# Mutating a nanobody against Lysine N-acyltransferase MbtK, step by step

The target is Lysine N-acyltransferase MbtK, from Actinomycetes.

Target sequence: MALTFRPLTRDDFPLLTTWLEEPRVKRWWNHETNPEAVERDFGPGTRGEEPGEDLVVLLGDRPIGLLQRSVIRDYPEEYARFSAHVDVPPGAVELDYLIGDPDLRGRGLGTRLITVNAANVASWRAVEKAGLTFLTEGDMPPDNPIDDPLHRIHRIDRPAHNSPG

Starting nanobody, numbered sequentially along the chain rather than by an antibody scheme: QVQLQESGGGSVQAGGSLRLSCVASGSISSIKYMDWYRQAPGKQRELVAGINSAGITYYGDFVKGRFTISRDNAKNTVYLQMDSLKPEDTAVYYCAAITSRALIRYESYWGHGTQVTVSS

Modelled complex:
């Protein structure tokens, strides 16, 4: 059974509210869950008013959570912060997610940035076997300067961005 | 909504020190980062220092250990201690609060800025 993704819509807001009210999710995300707050916080994305994307995560046909992705350079303050620690490639994305389904809760809450050199087939196949889906490709500095700079970009957890709330 | 008020700017001679303060008010529980930026005339705004909600600090490369950010949670105040000041540190210094509407959906709130002038 594979993970799939579709855009968050306003019709999903009642389900999203249920997920955000779950105690383990609320501890990490700490969002207000009244309808006005959910509209304020997630509404702009459903109208294309955000550079990033909010995606419903599906296991089969079952909605189980939310994945957020952003190109880091689209958020200048976040880009500045990342750049204080690492060199941020032009196409690098940040991912975060919550799992609202009780059967799957407790699996990997946090922010991950995943970058894989496209020529390293073993590495990006491992990421895809873990249930993460390819999001984009972009040129990134390779470990060896003569290597192909093209990367398949997925996100991994980074300790500096997995702060307890 | 978050409101920020900077203070502590002024004029000093090269080699001198200043301490900037930024007091946050309003919806402060949503703040993930408190940052200092600076902007000199004709230049782009640049990150000076910041501190996250867990107390982890970060600095722009030009700081080179000369500045120290700290926080007093009881006063909702962030401080920037600036030592060994140079004329190139002359700028308006802005406090910024970064909030998360939805984890990686960030909004920035800015103070009015405080002038720092370092004479040679």
């Amino acid at each position: 059974m594979a993970l799939t993704f579709r855009p968050l819509t306003r019709d999903d807001f009642p389900l999203l509210t249920t997920w955000l009210e779950e105690p383990r999710v609320k501890r990490w995300w700490n969002h207000e869950t009244n309808p006005e707050a959910v509209e304020r916080d997630f509404g702009p994305g459903t109208r294309g008013e955000e550079p990033g994307e909010d995606l419903v995560v599906l296991l089969g046909d079952r909605p189980i959570g939310l994945l957020q992705r952003s190109v880091i350079r689209d958020y200048p303050e976040e880009y500045a912060r990342f750049s204080a620690h690492v060199d941020v490639p032009p196409g690098a994305v940040e991912l975060d997610y919550l799992i609202g389904d009780p059967d799957l809760r407790g699996r990997g809450l946090g922010t991950r940035l995943i970058t894989v050199n496209a020529a390293n087939v073993a590495s990006w196949r491992a990421v895809e076997k873990a249930g993460l889906t390819f999001l984009t490709e972009g040129d990134m500095p390779p470990d060896n300067p003569i290597d192909d700079p093209l990367h398949r970009i997925h996100r991994i957890d980074r300790p500096a961005h997995n702060s307890p709330g | 909504q978050v409101q920020l008020q900077e203070s502590g700017g002024g004029s000093v001679q090269a080699g001198g020190s200043l301490r900037l303060s930024c007091v946050a008010s309003g919806s402060i529980s949503s703040i993930k980062y408190m940052d200092w930026y600076r902007q000199a005339p004709g230049k782009q705004r640049e990150l000076v220092a910041g501190i996250n909600s867990a107390g982890i600090t970060y600095y722009g490369d030009f700081v080179k250990g000369r500045f120290t950010i700290s926080r007093d949670n009881a006063k909702n105040t962030v401080y920037l201690q600036m030592d060994s000041l140079k004329p190139e540190d002359t700028a308006v210094y802005y406090c910024a609060a970064i909030t998360s509407r939805a984890l990686i959906r960030y909004e920035s709130y800015w103070g009015h800025g405080t002038q720092v002038t370092v004479s040679s």

Every structure and every binding outcome described here is computed; nothing was measured in a laboratory.

## Step 1: R101L + A102S

This double mutant scores below the starting design, so the starting design remains the current lead. Both residues sit in CDR3. In the lead, Arg101 forms a salt bridge with the target's Glu50, lies against Asp41, and hydrogen-bonds to the backbone of Asp41; its own backbone also bonds to His31. Ala102 rests on Phe42 and makes a backbone hydrogen bond to Gln68. For the mutant, the model finds no placement it can trust, so the new contacts can't be read. Leucine has no charge to offer Glu50, which may explain part of the drop, but the share due to A102S is unknown.

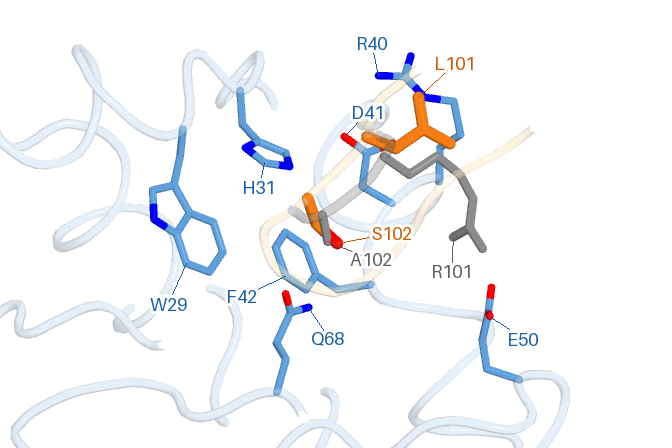
Close-up of R101L and A102S laid onto the earlier design's pose, with the old side chains in gray, the new ones in orange and target residues including Asp41, Phe42, Glu50 and Gln68 in blue. Each close-up shows one of several predicted models, with close polar atoms joined by dashes; the text goes by what most predictions agree on, which may be fewer bonds.

## Step 2: Y58S

With this single CDR2 mutation, the nanobody is a poorer predicted binder than the lead, and Tyr58 stays. That tyrosine lies against Arg81 and His85 on the target. Serine is much smaller and has no aromatic ring, so it probably can't cover the same surface. The modelled complex is too uncertain to show what serine does instead.

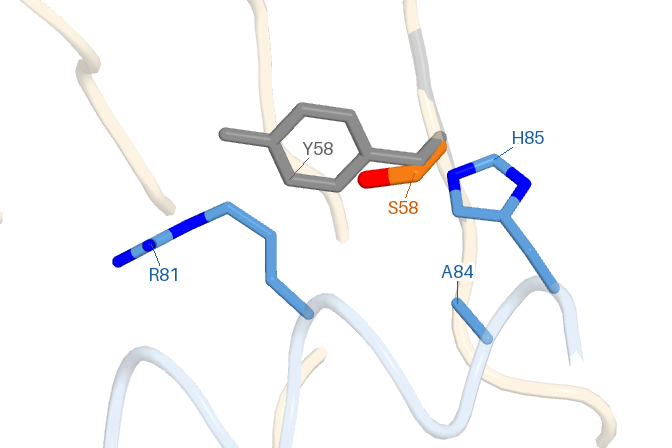
Close-up of Y58S laid onto the earlier design's pose, near target residues Arg81, Ala84 and His85.

## Step 3: Y33D + L103N

The pair underperforms the current lead in silico and is set aside. Tyr33, in CDR1, packs against the target's Arg81, while Leu103, in CDR3, sits against Trp29 and Asp96. Asparagine is polar where leucine is greasy, a likely poor match for the face of Trp29. Aspartate could in principle attract Arg81, but it gives up the tyrosine's ring. No dependable pose emerges, and the two effects can't be separated.

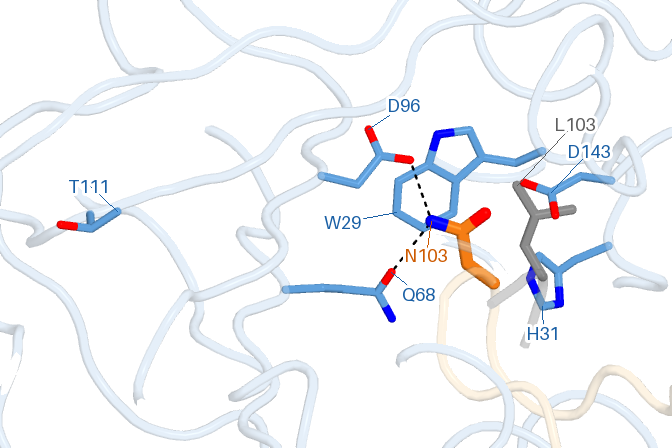
Close-up of L103N, with target residues including Trp29, Gln68 and Asp96.

## Step 4: D35P + L103I

Here too the result falls below the lead, which carries on unchanged. Asp35, in CDR1, forms a salt bridge with the target's Arg81. Proline has no charge and can't replace that bridge, which is a plausible reason for the loss. Leu103 becomes isoleucine, a side chain of the same size and similar greasiness, so its part in the result is harder to guess. The interface isn't modelled reliably enough to settle the matter.

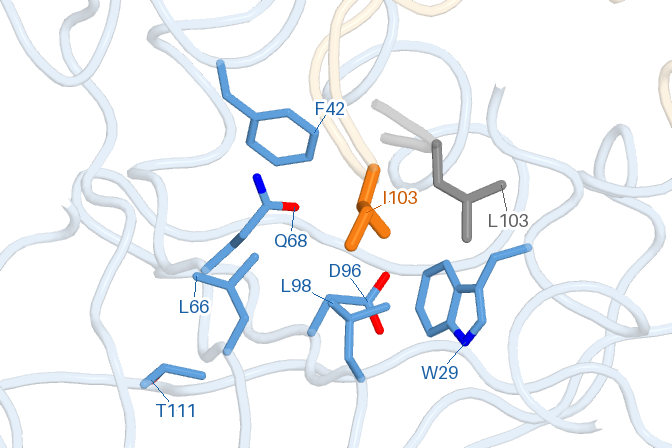
Close-up of L103I, with target residues including Trp29, Phe42, Leu66 and Asp96.

## Step 5: I56G + A102T

This combination is a better predicted binder than the starting design and becomes the current lead. Ile56, in CDR2, has no steady contact with the target, and neither does the glycine that replaces it. At position 102, alanine's packing on Phe42 extends to Asp41 with threonine, and a hydrogen bond to Gln68 takes the place of alanine's backbone bond to the same residue.

Elsewhere, Tyr58 now also packs on Ala84 and the backbone of Leu103 bonds to Gln68, while Ser108 loses its hydrogen bond to Glu77. Threonine's mix of a methyl and a hydroxyl group may suit a spot with both greasy and polar neighbors, though I56G could also contribute.

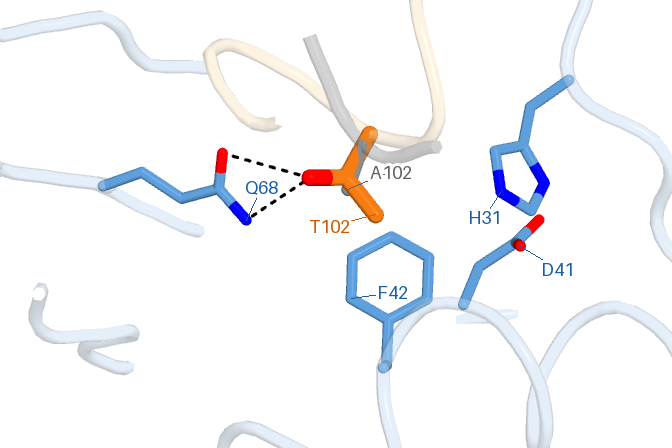
Close-up of A102T, with target residues His31, Asp41, Phe42 and Gln68.

## Step 6: T102H + S108H

The two histidines score far below the new lead, so Thr102 and Ser108 are kept. Both positions are in CDR3. Thr102 packs on the target's Asp41 and Phe42 and hydrogen-bonds to Gln68; Ser108 has only a marginal contact with Glu77. Histidine is considerably bulkier than threonine and may not fit the same space at position 102. The model gives no trustworthy view of either histidine, and the blame can't be divided between them.

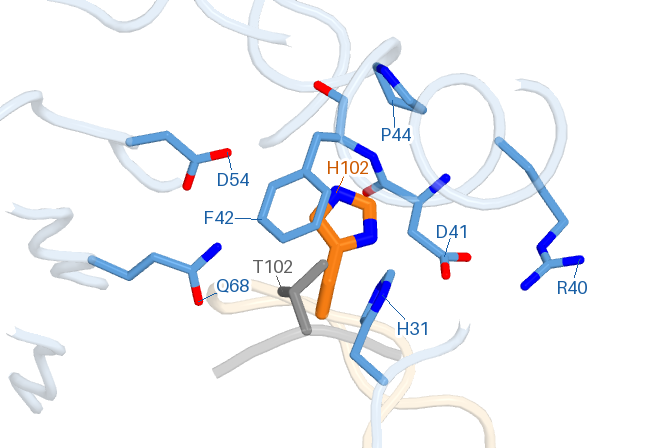
Close-up of T102H laid onto the earlier design's pose, with target residues including Asp41, Phe42 and Gln68.

## Step 7: Y106R

Changing this one CDR3 residue makes the predicted binding much worse, and the mutation is dropped. Tyr106 packs on the target's Glu78. An arginine there might be expected to welcome a glutamate, since their charges are opposite, yet the prediction goes firmly the other way. One possibility is that the tyrosine's aromatic surface matters more here than charge. With no well-defined pose for the mutant, the contacts themselves don't explain the size of the fall.

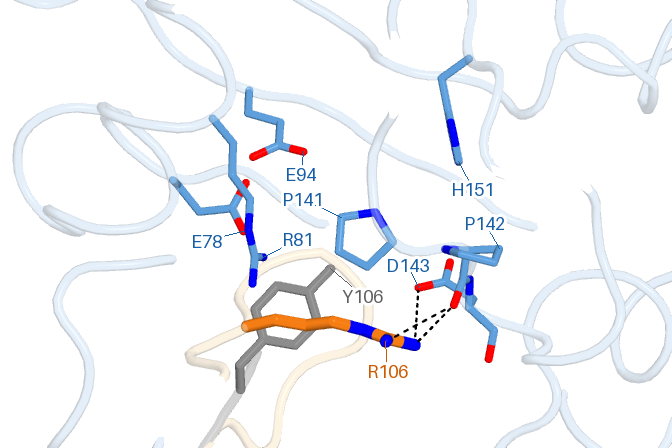
Close-up of Y106R, with target residues including Glu78, Arg81 and Glu94.

## Step 8: A54V + L103I

The lead outperforms this double mutant by a wide margin and stays in place. Ala54, in CDR2, has no steady contact with the target. Leu103 is much busier: it packs against Trp29, Leu66, Gln68, Asp96, Tyr97 and Leu98, and its backbone bonds to Gln68. Isoleucine keeps the greasiness but branches differently, so it may fill this crowded site less well. That remains a guess, because the extra bulk of valine is tested at the same time and the predicted pose is unreliable.

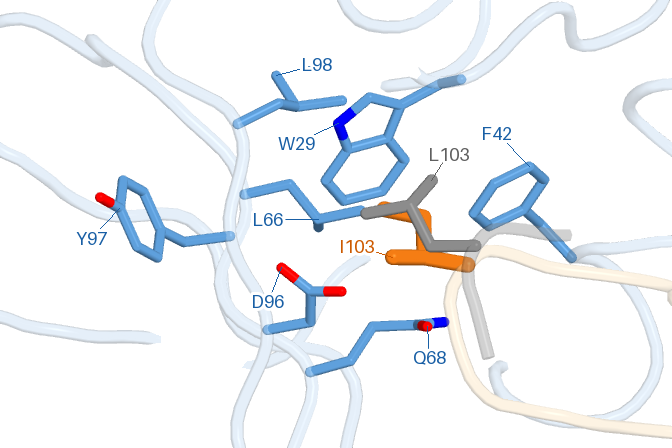
Close-up of L103I, with target residues including Trp29, Leu66, Gln68, Tyr97 and Leu98.

## Step 9: E107Y

On its own, this CDR3 mutation gives a poorer predicted binder than the lead, which keeps Glu107. The glutamate has no steady contact with the target, so no obvious interaction is being given up. Tyrosine swaps a charged side chain for a large aromatic one, but the model doesn't place it with confidence. The contacts leave this result unexplained.

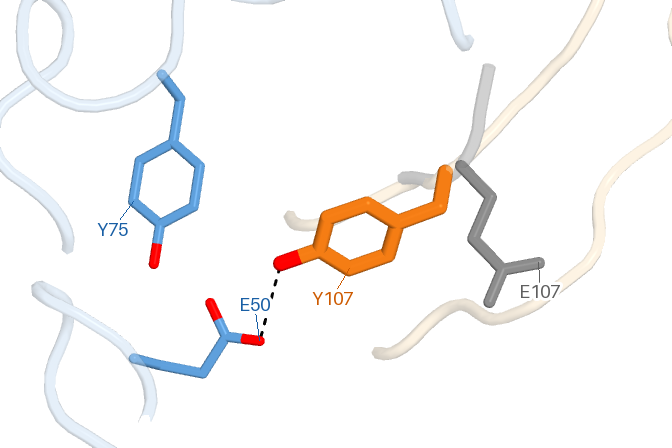
Close-up of E107Y, with target residues Glu50 and Tyr75.

## Step 10: R101Y + S108N

This pair drops far below the lead in the predictions, and neither mutation is carried forward. Arg101 still has its salt bridge with the target's Glu50, its packing on Asp41, the bond to Asp41's backbone and its own backbone bond to His31. Tyrosine can form hydrogen bonds but carries no positive charge for the acidic Glu50, a likely weakness. Ser108 has little contact with Glu77 to lose, though the effect of S108N isn't isolated. Again, the mutant's binding pose is unclear.

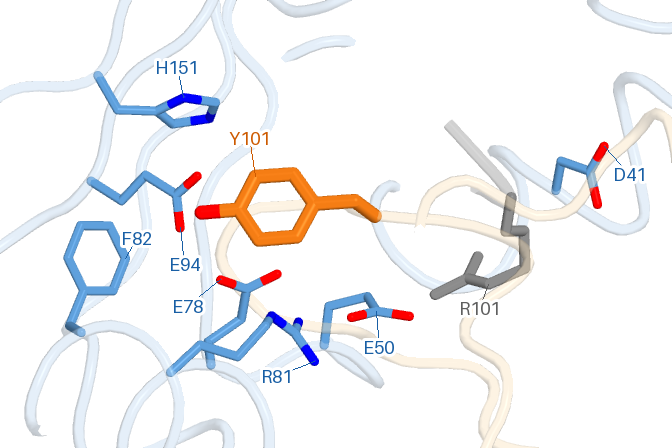
Close-up of R101Y laid onto the earlier design's pose, with target residues including Asp41, Glu50 and Glu78.

## Step 11: N52T + T102G

The modelled interface deteriorates badly with these two mutations, and the lead is unchanged. Asn52, in CDR2, makes only slight contact with the target's Pro141. Thr102 does more, packing on Asp41 and Phe42 and hydrogen-bonding to Gln68. Glycine has no side chain with which to do any of this, which probably hurts. The model can't show a settled arrangement for the mutant, and N52T may have its own effect.

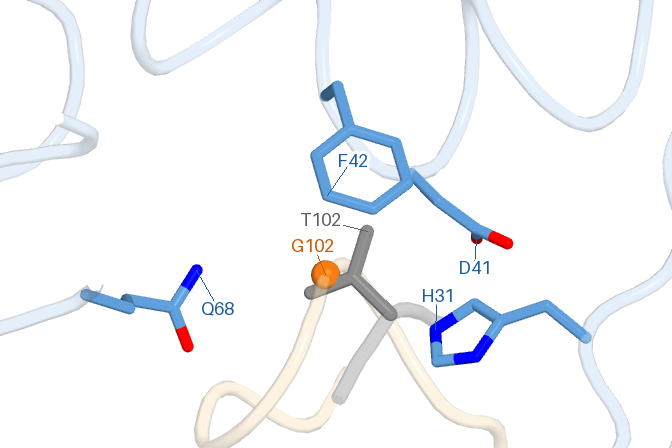
Close-up of T102G, with target residues His31, Asp41, Phe42 and Gln68.

## Step 12: Y33F + R105F

Together these changes leave the design far behind the lead, so both original residues remain. Arg105, in CDR3, forms salt bridges with the target's Glu50 and Asp54, hydrogen-bonds to Ser70 and to the backbones of Glu53 and Arg69, and packs on Gly52, Gln68 and Tyr75. Phenylalanine can't form salt bridges or side-chain hydrogen bonds, so a large loss is unsurprising. Y33F is milder, keeping the ring near Arg81 and removing only a hydroxyl, but its separate effect is untested. No firm pose is available for the mutant.

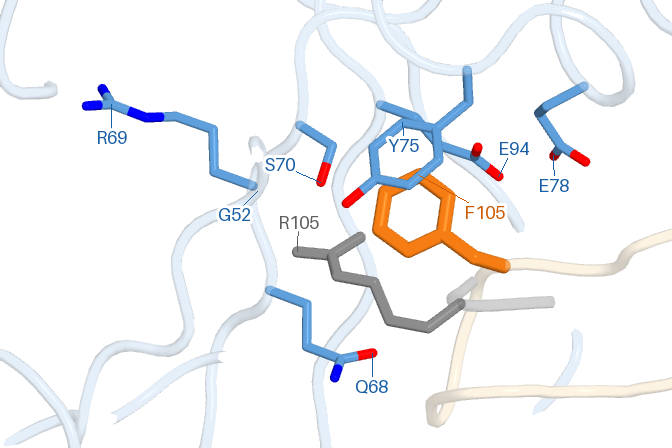
Close-up of R105F, with target residues including Gly52, Gln68, Ser70 and Tyr75.

## Step 13: S100P

This single CDR3 mutation scores far above the lead and takes its place. Neither Ser100 nor Pro100 has a steady contact with the target, so the gain doesn't come from a new touch at this position. The predicted pose shifts, and Arg105 gains a hydrogen bond to Tyr75 while losing its packing on Gly52. Proline restricts the backbone, and it may help hold CDR3 in a shape that suits binding. The contact changes alone are too small to account for such a large improvement.

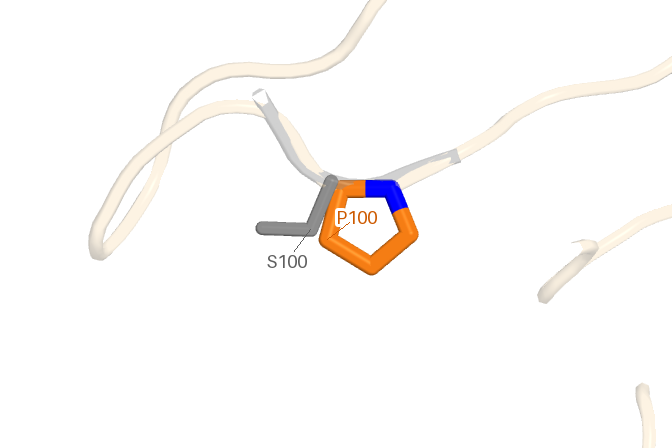
Close-up of S100P, where no target residue lies close enough to be drawn.

## Step 14: K32I + E107Y

The modelled interface improves again, and both mutations join the lead. Lys32, in CDR1, has only a faint contact with the target's Asn162, and Ile32 has no steady one. In CDR3, Glu107 makes no steady contact, whereas Tyr107 hydrogen-bonds to Asp41 and to the backbone of Arg40. Those new bonds may contribute to the gain.

E107Y alone scored worse at step 9, in a lead without S100P or K32I. Its value therefore seems to depend on its surroundings, but the steps don't show which of the two changes matters.

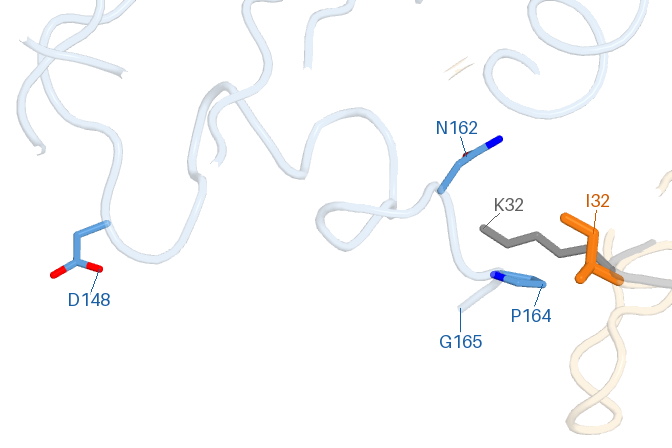
Close-up of K32I, with target residues Asp148, Asn162, Pro164 and Gly165.

## Step 15: Y58D + R101K

This pair is a far poorer predicted binder than the lead, and neither mutation is kept. This time the model does show the new contacts. Asp58 hydrogen-bonds to the target's His85 and packs on it, but the tyrosine's packing on Arg81 and Ala84 is gone. Lys101 keeps the salt bridge with Glu50, the packing on Asp41 and the backbone bond to His31, yet loses the bond to Asp41's backbone.

The pose also shifts. Leu47 packs on Ala84 instead of Ala80, and Arg105 loses its salt bridge with Glu50, while Tyr106 gains a hydrogen bond to Arg112 and Ser108 packs on Glu77. The smaller aspartate probably covers less of the target than tyrosine did, but the two mutations can't be judged separately.

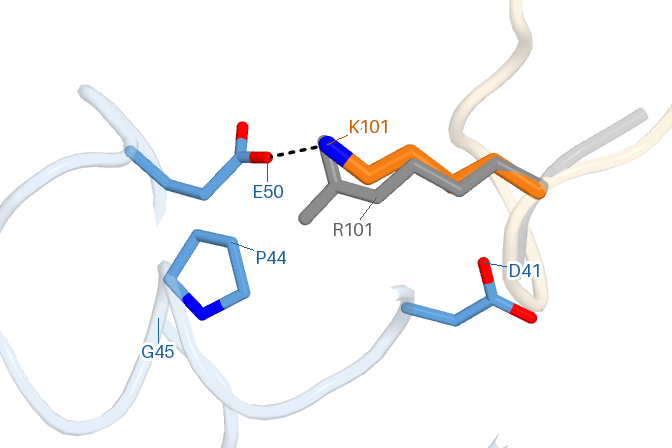
Close-up of R101K, with target residues Asp41, Pro44, Gly45 and Glu50.

## The best design

The lead after step 14 is the best of the run, and it is predicted to be a far better binder than the starting design. It carries K32I, I56G, S100P, A102T and E107Y, and its interface is modelled with confidence.

Final sequence: QVQLQESGGGSVQAGGSLRLSCVASGSISSIIYMDWYRQAPGKQRELVAGINSAGGTYYGDFVKGRFTISRDNAKNTVYLQMDSLKPEDTAVYYCAAITPRTLIRYYSYWGHGTQVTVSS

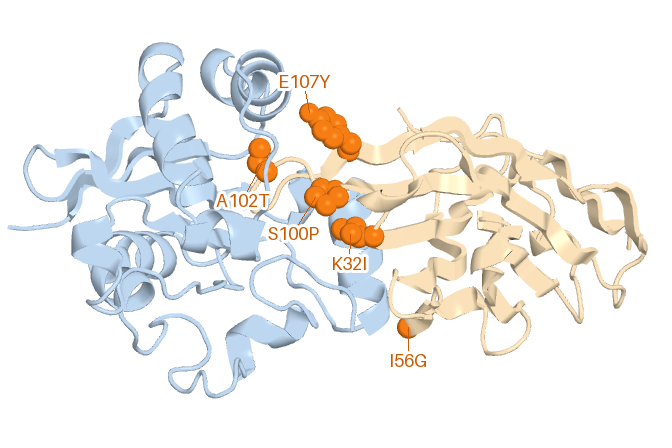
The whole final complex, with the target in pale blue, the binder in pale orange and the side chains that differ from the start as orange spheres.

## What this target wants from a binder

The predictions favor a CDR3 that carries most of the interface, with CDR1 and CDR2 gripping the target around Arg81.

Two arginines face the target's acidic patch. Arg105 reaches Glu50 and Asp54, and Arg101 reaches Glu50 and Asp41. The predictions favor keeping both: every replacement tried scored worse, including lysine at 101, which preserved the charge. Each was tested alongside another mutation, so the cost of any one swap is uncertain.

Between them, position 103 favors leucine, set among Trp29, Leu98 and their neighbors. Polar asparagine and even the similar isoleucine came out behind, though always in company. Position 102 favors a small side chain that can both pack on Phe42 and hydrogen-bond to Gln68. Threonine fits that description, while glycine and histidine appeared in much weaker pairs.

Around Arg81, the predictions favor an aromatic residue at 58 and an acidic one at 35. Y58S, tested alone, supports the first; the case for Asp35 rests on a paired test. Tyr33 also packs on Arg81, but its replacements were never isolated. Tyr106, beside Glu78, looks worth keeping, since arginine alone was much worse there.

Residues that don't touch the target can matter too. Proline at 100 brought a large predicted gain by itself, perhaps by steadying the loop. Tyrosine at 107 is favored only in the later context, so it's worth retesting a mutation after its surroundings change. What the predictions advise against is removing the arginines' charge, trimming the aromatic residue at 58, or putting bulk at 102.